Client: The target is NGG1p interacting factor NIF3 from Acinetobacter nectaris.

Target sequence: MLKFIYFVPESHLEKTKQAIFLAKAGESEKYEHCVWQVKGLGQFKAKQGAKPFLGQIDQLEHVEEWRVETIVREENARHVLNALLDTHPYEEPAFEFKSSMN

Starting minibinder: ELRFVRNSNISIEEDLEIFKSEVEEYIKNEGDEVVIKFYPAGLSSKEMADFLAEQLEIINEARRKKREQQ

Backbone model:
């Protein structure tokens, strides 16, 4: 069982959750649609020479995003990732998979 | 935890060899969690999924080897 974490704008929070649940994210033997989510505020400032997606060079930008955490069986990880990528507004969304060694 | 992030300055094959070495050492030292983390690295959706699958196989092989030593 893996932990799966991704970041998404509010506009696509429910859409991405529905997609990954169809791929069996958030499912264990006794429970389904298990998710933890928290709204966060990120920031960045693009330096000279960057091509920012948002904002302007040398301006501090603020971004609201949700951090979504759920569980994923290893055999489903590829399908879950594809489901996220198909529904996420960004081509390269931030995400991570965590595997326990114990 | 062991955190791994794709290094876009080297090939995927080279990155996977580094990942394998780090995971094996981490498990040998009784490490508790491996984190596969993706930031923009210029990979297509298929490449991201393939890279993930190879990393999970490396983790599973390392777990199998540890179980066989016990």
């Amino acid at each position: 069982m893996l932990k799966f974490i991704y970041f998404v704008p509010e506009s696509h929070l429910e859409k991405t959750k529905q997609a990954i649940f169809l791929a069996k994210a958030g499912e264990s033997e006794k429970y389904e649609h298990c998710v933890w989510q928290v709204k966060g505020l990120g920031q960045f400032k693009a330096k000279q020479g960057a091509k920012p997606f948002l904002g302007q060079i040398d301006q501090l930008e603020h971004v609201e995003e949700w951090r979504v955490e759920t569980i994923v069986r290893e055999e489903n990880a590829r399908h879950v990732l594809n489901a996220l990528l198909d529904t996420h507004p960004y081509e390269e969304p931030a995400f991570e998979f965590k595997s326990s060694m114990n | 935890e062991l955190r791994f992030v794709r290094n876009s300055n080297i090939s995927i094959e080279e990155d996977l060899e580094i990942f394998k070495s780090e995971v094996e050492e981490y498990i040998k030292n009784e490490g508790d969690e491996v984190v596969i983390k993706f930031y923009p690295a210029g990979l297509s959706s298929k490449e991201m999924a393939d890279f993930l699958a190879e990393q999970l196989e490396i983790i599973n092989e390392a777990r199998r080897k540890k179980r066989e030593q016990q």

Consultant: Every structure and outcome here is computed, and none comes from measurement.

Client: Ala53, in the binder's second helix, rests against the target's Arg78. What's the predicted binding outcome of Ala53Leu?

Consultant: A large reduction. The variant has no reliable docked position, perhaps because leucine needs more room than this spot offers. The starting design remains the template.

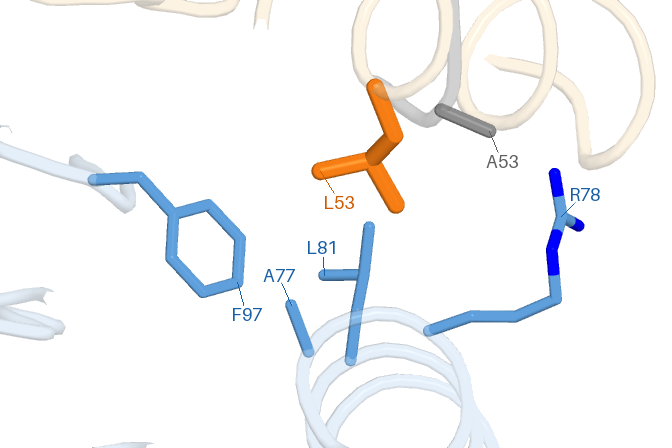
Ala53Leu near target Ala77, Arg78, Leu81 and Phe97, with the old side chain gray, the new one orange and target residues blue. The close-ups each come from a single predicted structure, whose polar contacts are dashed; the discussion ignores those that don't recur across predictions.

Client: Ile36, in the binder's second strand, shares backbone hydrogen bonding with the target's Phe97. What's Ile36Arg likely to do to binding?

Consultant: Likely diminish it greatly, leaving the binding mode uncertain. Branched isoleucine favors strands, so losing it may loosen the backbone pairing.

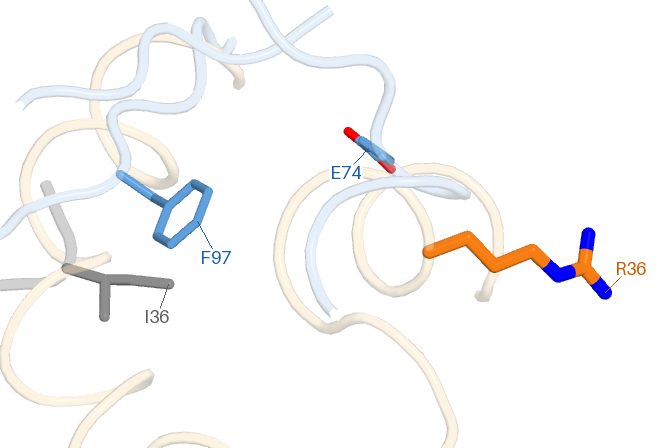
Ile36Arg overlaid on the template's pose, with target Glu74 and Phe97.

Client: Asn60, in the binder's second helix, hydrogen bonds to the target's Glu74. Does Asn60Gln represent a predicted improvement?

Consultant: No, a large regression, with no dependable placement on the target. Glutamine keeps the amide but is longer, and may overshoot its partner.

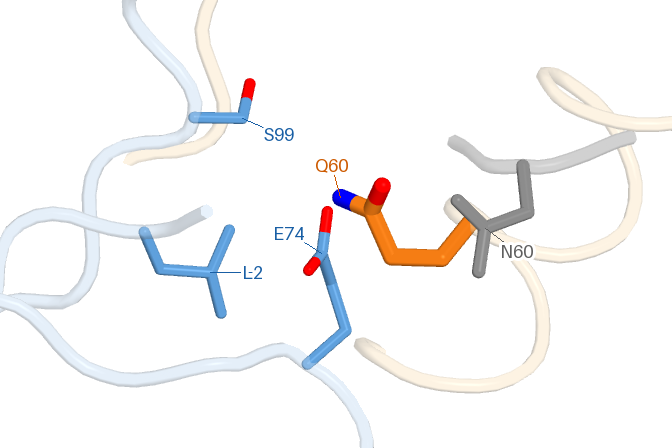
Asn60Gln with target Leu2, Glu74 and Ser99.

Client: Back to the binder's Ile36, paired with the target's Phe97. What's the predicted outcome of Ile36Trp?

Consultant: A reduction, though milder than with arginine, and the docking is again uncertain. Both replacements are larger and lack isoleucine's branching next to the backbone, suggesting that shape matters here.

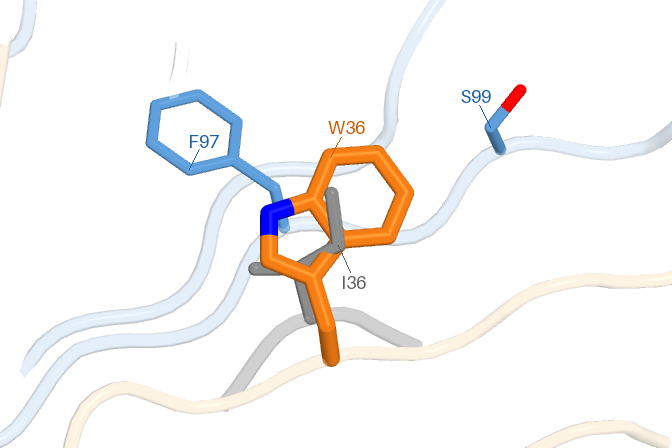
Ile36Trp with target Phe97 and Ser99.

Client: Asp32, in a binder loop, pairs its backbone with that of the target's Met101. What's Asp32Glu likely to do?

Consultant: Likely nothing, so the template stands. Glutamate keeps that hydrogen bonding and adds packing against Met101. The charge and backbone link are preserved, which probably explains the tolerance.

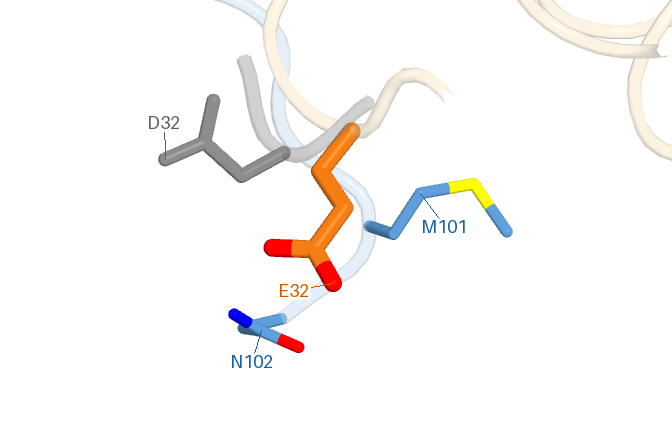
Asp32Glu with target Met101 and Asn102.

Client: Arg3, in the binder's first strand, forms a salt bridge with the target's Glu96 and lies near its like-charged Lys98. Is Arg3Lys a predicted improvement?

Consultant: No, a large regression, without a trustworthy pose. Charge alone seems insufficient; the bridge may need arginine's reach and broad, flat tip.

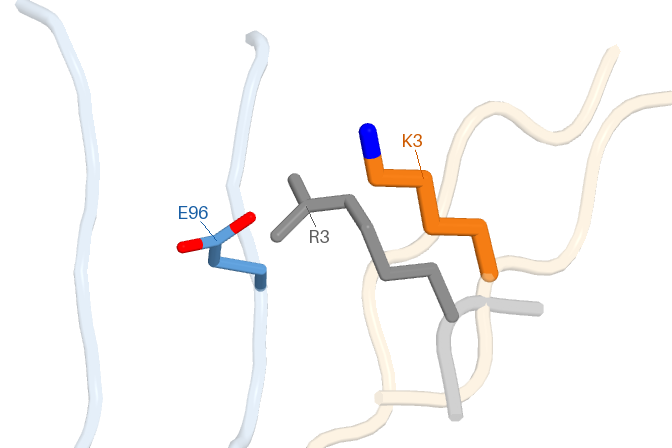
Arg3Lys overlaid on the template's pose, with target Glu96.

Client: Val34, in the binder's second strand, hydrogen bonds backbone to backbone with the target's Ser99. What's the predicted outcome of Val34Phe?

Consultant: A reduction, and the variant cannot be placed with confidence. An aromatic ring may crowd the strand pairing that compact valine supports.

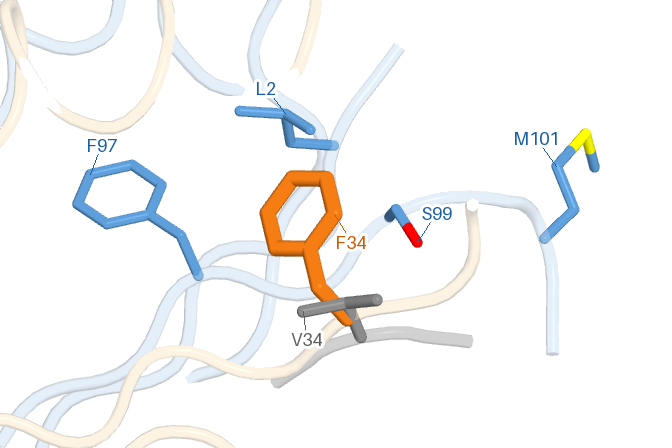
Val34Phe with target Leu2, Phe97, Ser99 and Met101.

Client: Ala49, in the binder's second helix, lies against the target's Arg78. What's Ala49Trp likely to do to binding?

Consultant: Likely diminish it greatly. No convincing arrangement of the complex emerges, possibly because the broad, rigid indole fits poorly against the target's helix.

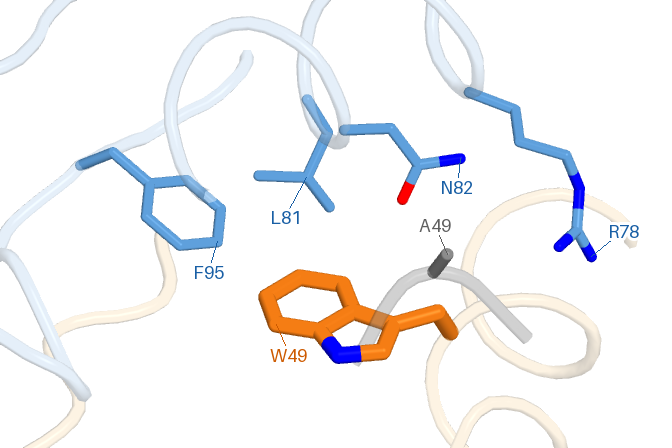
Ala49Trp overlaid on the template's pose, with target Arg78, Leu81, Asn82 and Phe95.

Client: Arg63, in the same binder helix, hydrogen bonds to the target's Ser99 and Ser100 backbone, and packs against Ser100 and Met101. Is Arg63Ile a predicted improvement?

Consultant: No, a large regression, with the docking in doubt. Isoleucine is shorter and its side chain cannot hydrogen bond, so a polar anchor is probably lost.

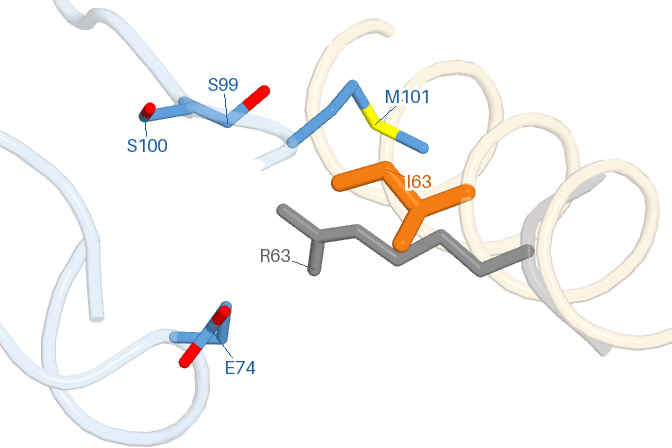
Arg63Ile with target Glu74, Ser99, Ser100 and Met101.

Client: Leu52, also in that binder helix, nestles against the target's Ala77, Leu81 and Phe97. What's the predicted outcome of Leu52Phe?

Consultant: A large reduction, with no well-defined binding mode. Phenylalanine is also hydrophobic, but its flat ring may not fit the space leucine fills.

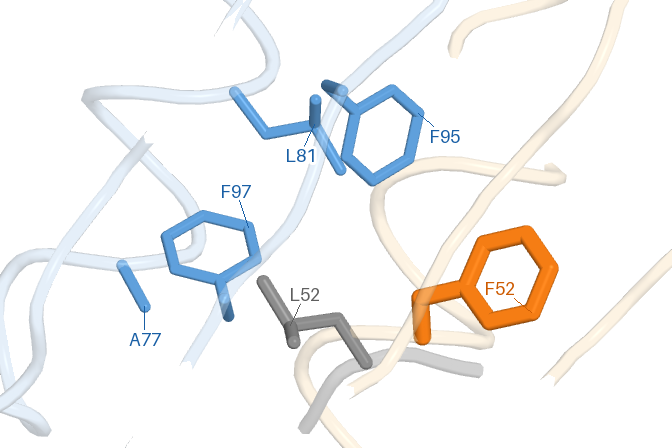
Leu52Phe with target Ala77, Leu81, Phe95 and Phe97.

Client: Leu43, in a binder loop, has no consistent contact with the target. What's Leu43Ile likely to do?

Consultant: Likely diminish binding greatly, and the pose becomes unreliable. The contacts don't explain this; branching beside the backbone might reshape the loop.

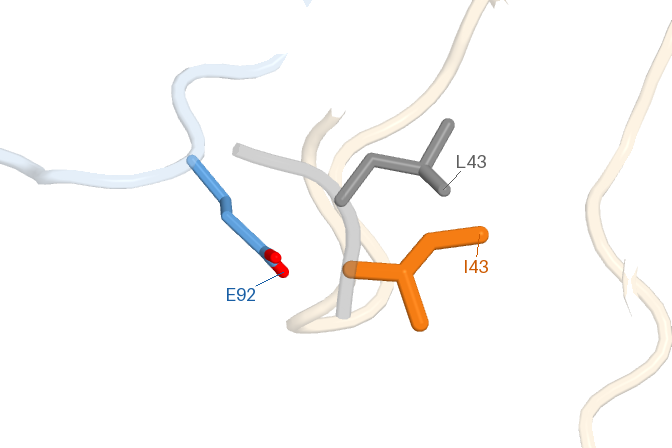
Leu43Ile overlaid on the template's pose, with target Glu92.

Client: Gly31, in the loop before the binder's second strand, only grazes the target's Met101. Is Gly31Ala a predicted improvement?

Consultant: No, a large regression, with no secure placement. So faint a contact hardly accounts for that. The loop may need backbone angles that suit glycine alone.

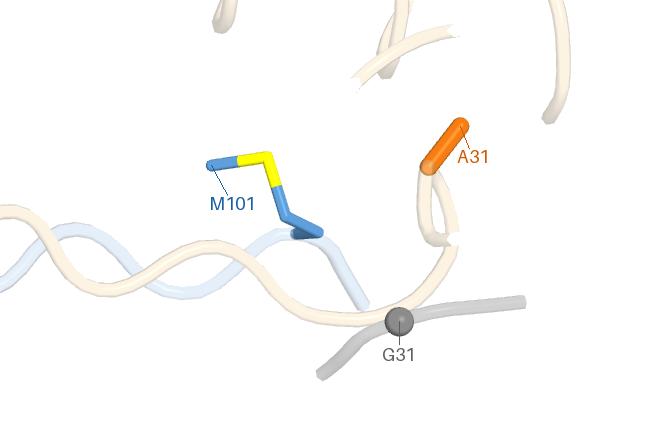
Gly31Ala overlaid on the template's pose, with target Met101.

Client: Lys37, in the binder's second strand, packs against the target's Glu96. What's the predicted outcome of Lys37Ile?

Consultant: An improvement, and this variant becomes the template. Isoleucine still packs against Glu96. Elsewhere, the binder's Glu33 gains a hydrogen bond to the target's Ser100, while its Ala49 eases away from the target's Arg78. Lysine has no modelled salt bridge to lose, and strand-favoring isoleucine probably steadies the pairing with the target.

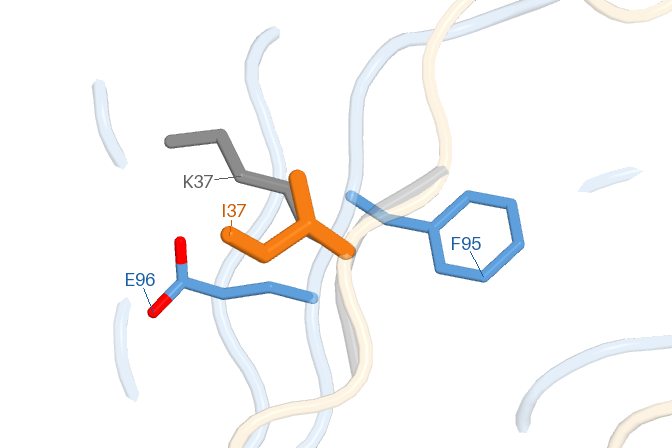
Lys37Ile with target Phe95 and Glu96.

Client: In this template, the binder's Ala49 just brushes the target's Arg78, Leu81 and Asn82. What's Ala49Leu likely to do to binding?

Consultant: Likely enhance it greatly, so it joins Lys37Ile in the template. Leucine packs against those target residues and Leu85, and its backbone hydrogen bonds to Arg78. It seems to fill a gap that alanine leaves and tryptophan fits badly, although tryptophan's template lacks Lys37Ile.

Other contacts shift too. The binder's Leu43 backbone gains a hydrogen bond to the target's Glu92, and its Asp32 now bonds to the target's Met101 backbone through its own backbone. The binder's Met48 trades the target's Phe95 for Glu92, and its Ser45 leaves the target's Leu85.

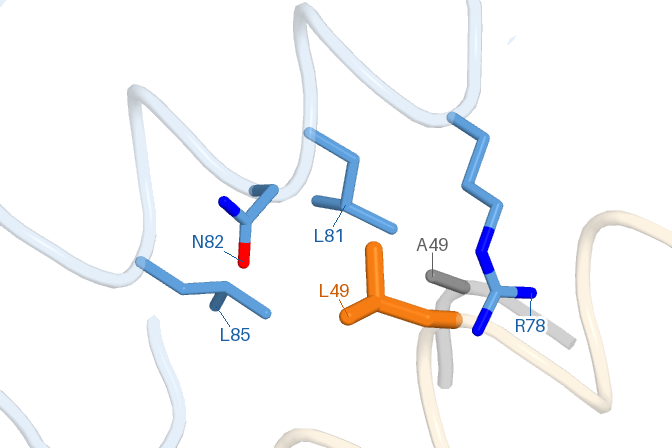
Ala49Leu with target Arg78, Leu81, Asn82 and Leu85.

Client: Met48, in the binder's second helix, now packs against the target's Leu85 and Glu92. Is Met48Ala a predicted improvement?

Consultant: No, a large regression. Alanine only skims the target's Leu81 and Leu85, and the binder's Leu43 loses its hydrogen bond to the target's Glu92, though its Asp32 gains packing on the target's Met101. Methionine's length probably both fills this space and supports the neighboring loop.

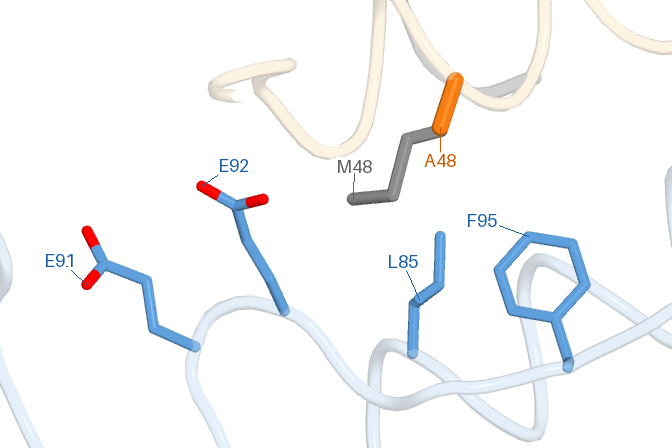
Met48Ala with target Leu85, Glu91, Glu92 and Phe95.

Client: Lys46, in the same binder helix, makes no lasting target contact. What's the predicted outcome of Lys46Gln?

Consultant: No meaningful shift, so the template keeps lysine. Glutamine makes only glancing contact with the target's Arg78, suggesting a peripheral position.

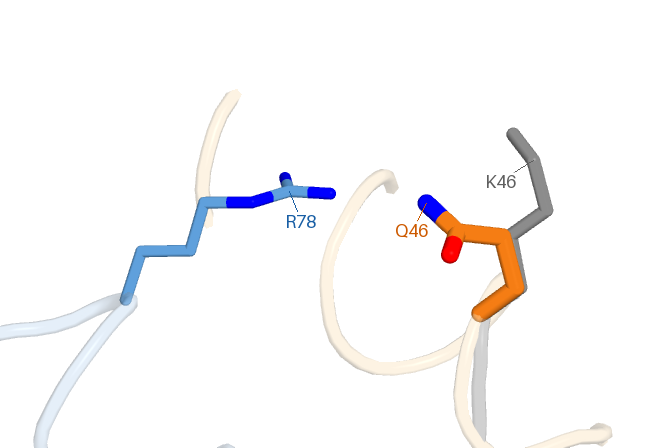
Lys46Gln with target Arg78.

Client: Which design is best overall?

Consultant: Lys37Ile+Ala49Leu, which has a confidently modelled interface and is predicted to bind far better than the starting design.

Final sequence: ELRFVRNSNISIEEDLEIFKSEVEEYIKNEGDEVVIIFYPAGLSSKEMLDFLAEQLEIINEARRKKREQQ

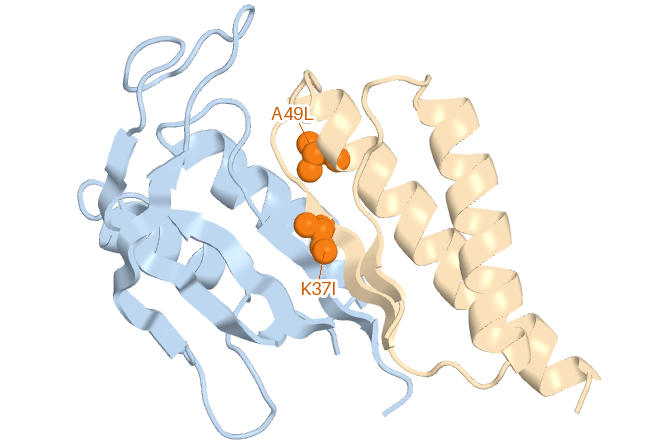
The final complex, with the target pale blue, the binder pale orange and the substituted side chains as orange spheres.

Client: What does this target want from a binder?

Consultant: The predictions favor a strand and a helix working together. Binder residues 32, 34, 36 and 38 pair through their backbones with the target's Met101, Ser99, Phe97 and Phe95. Compact, branched side chains suit that strand: valine at 34 and isoleucine at 36 and 37. The backbone of binder residues 41 to 43 then holds the target's Glu92.

On the binder's helix, they favor methionine at 48 and leucine at 49 and 52, covering the target's Ala77, Leu81, Leu85 and Phe97, with small alanine at 53. Polar anchors complete the fit: the binder's Asn60 to the target's Glu74, its Arg63 to the target's Ser99 and Ser100, and its Asp50, never varied, to the target's Arg78.

They disfavor aromatic bulk at binder positions 34, 36, 49 and 52, charged arginine at 36, and trimming Met48. Even conservative substitutions at the binder's Arg3, Gly31, Leu43 and Asn60 look costly, whereas positions 32 and 46 tolerate a similar polar residue.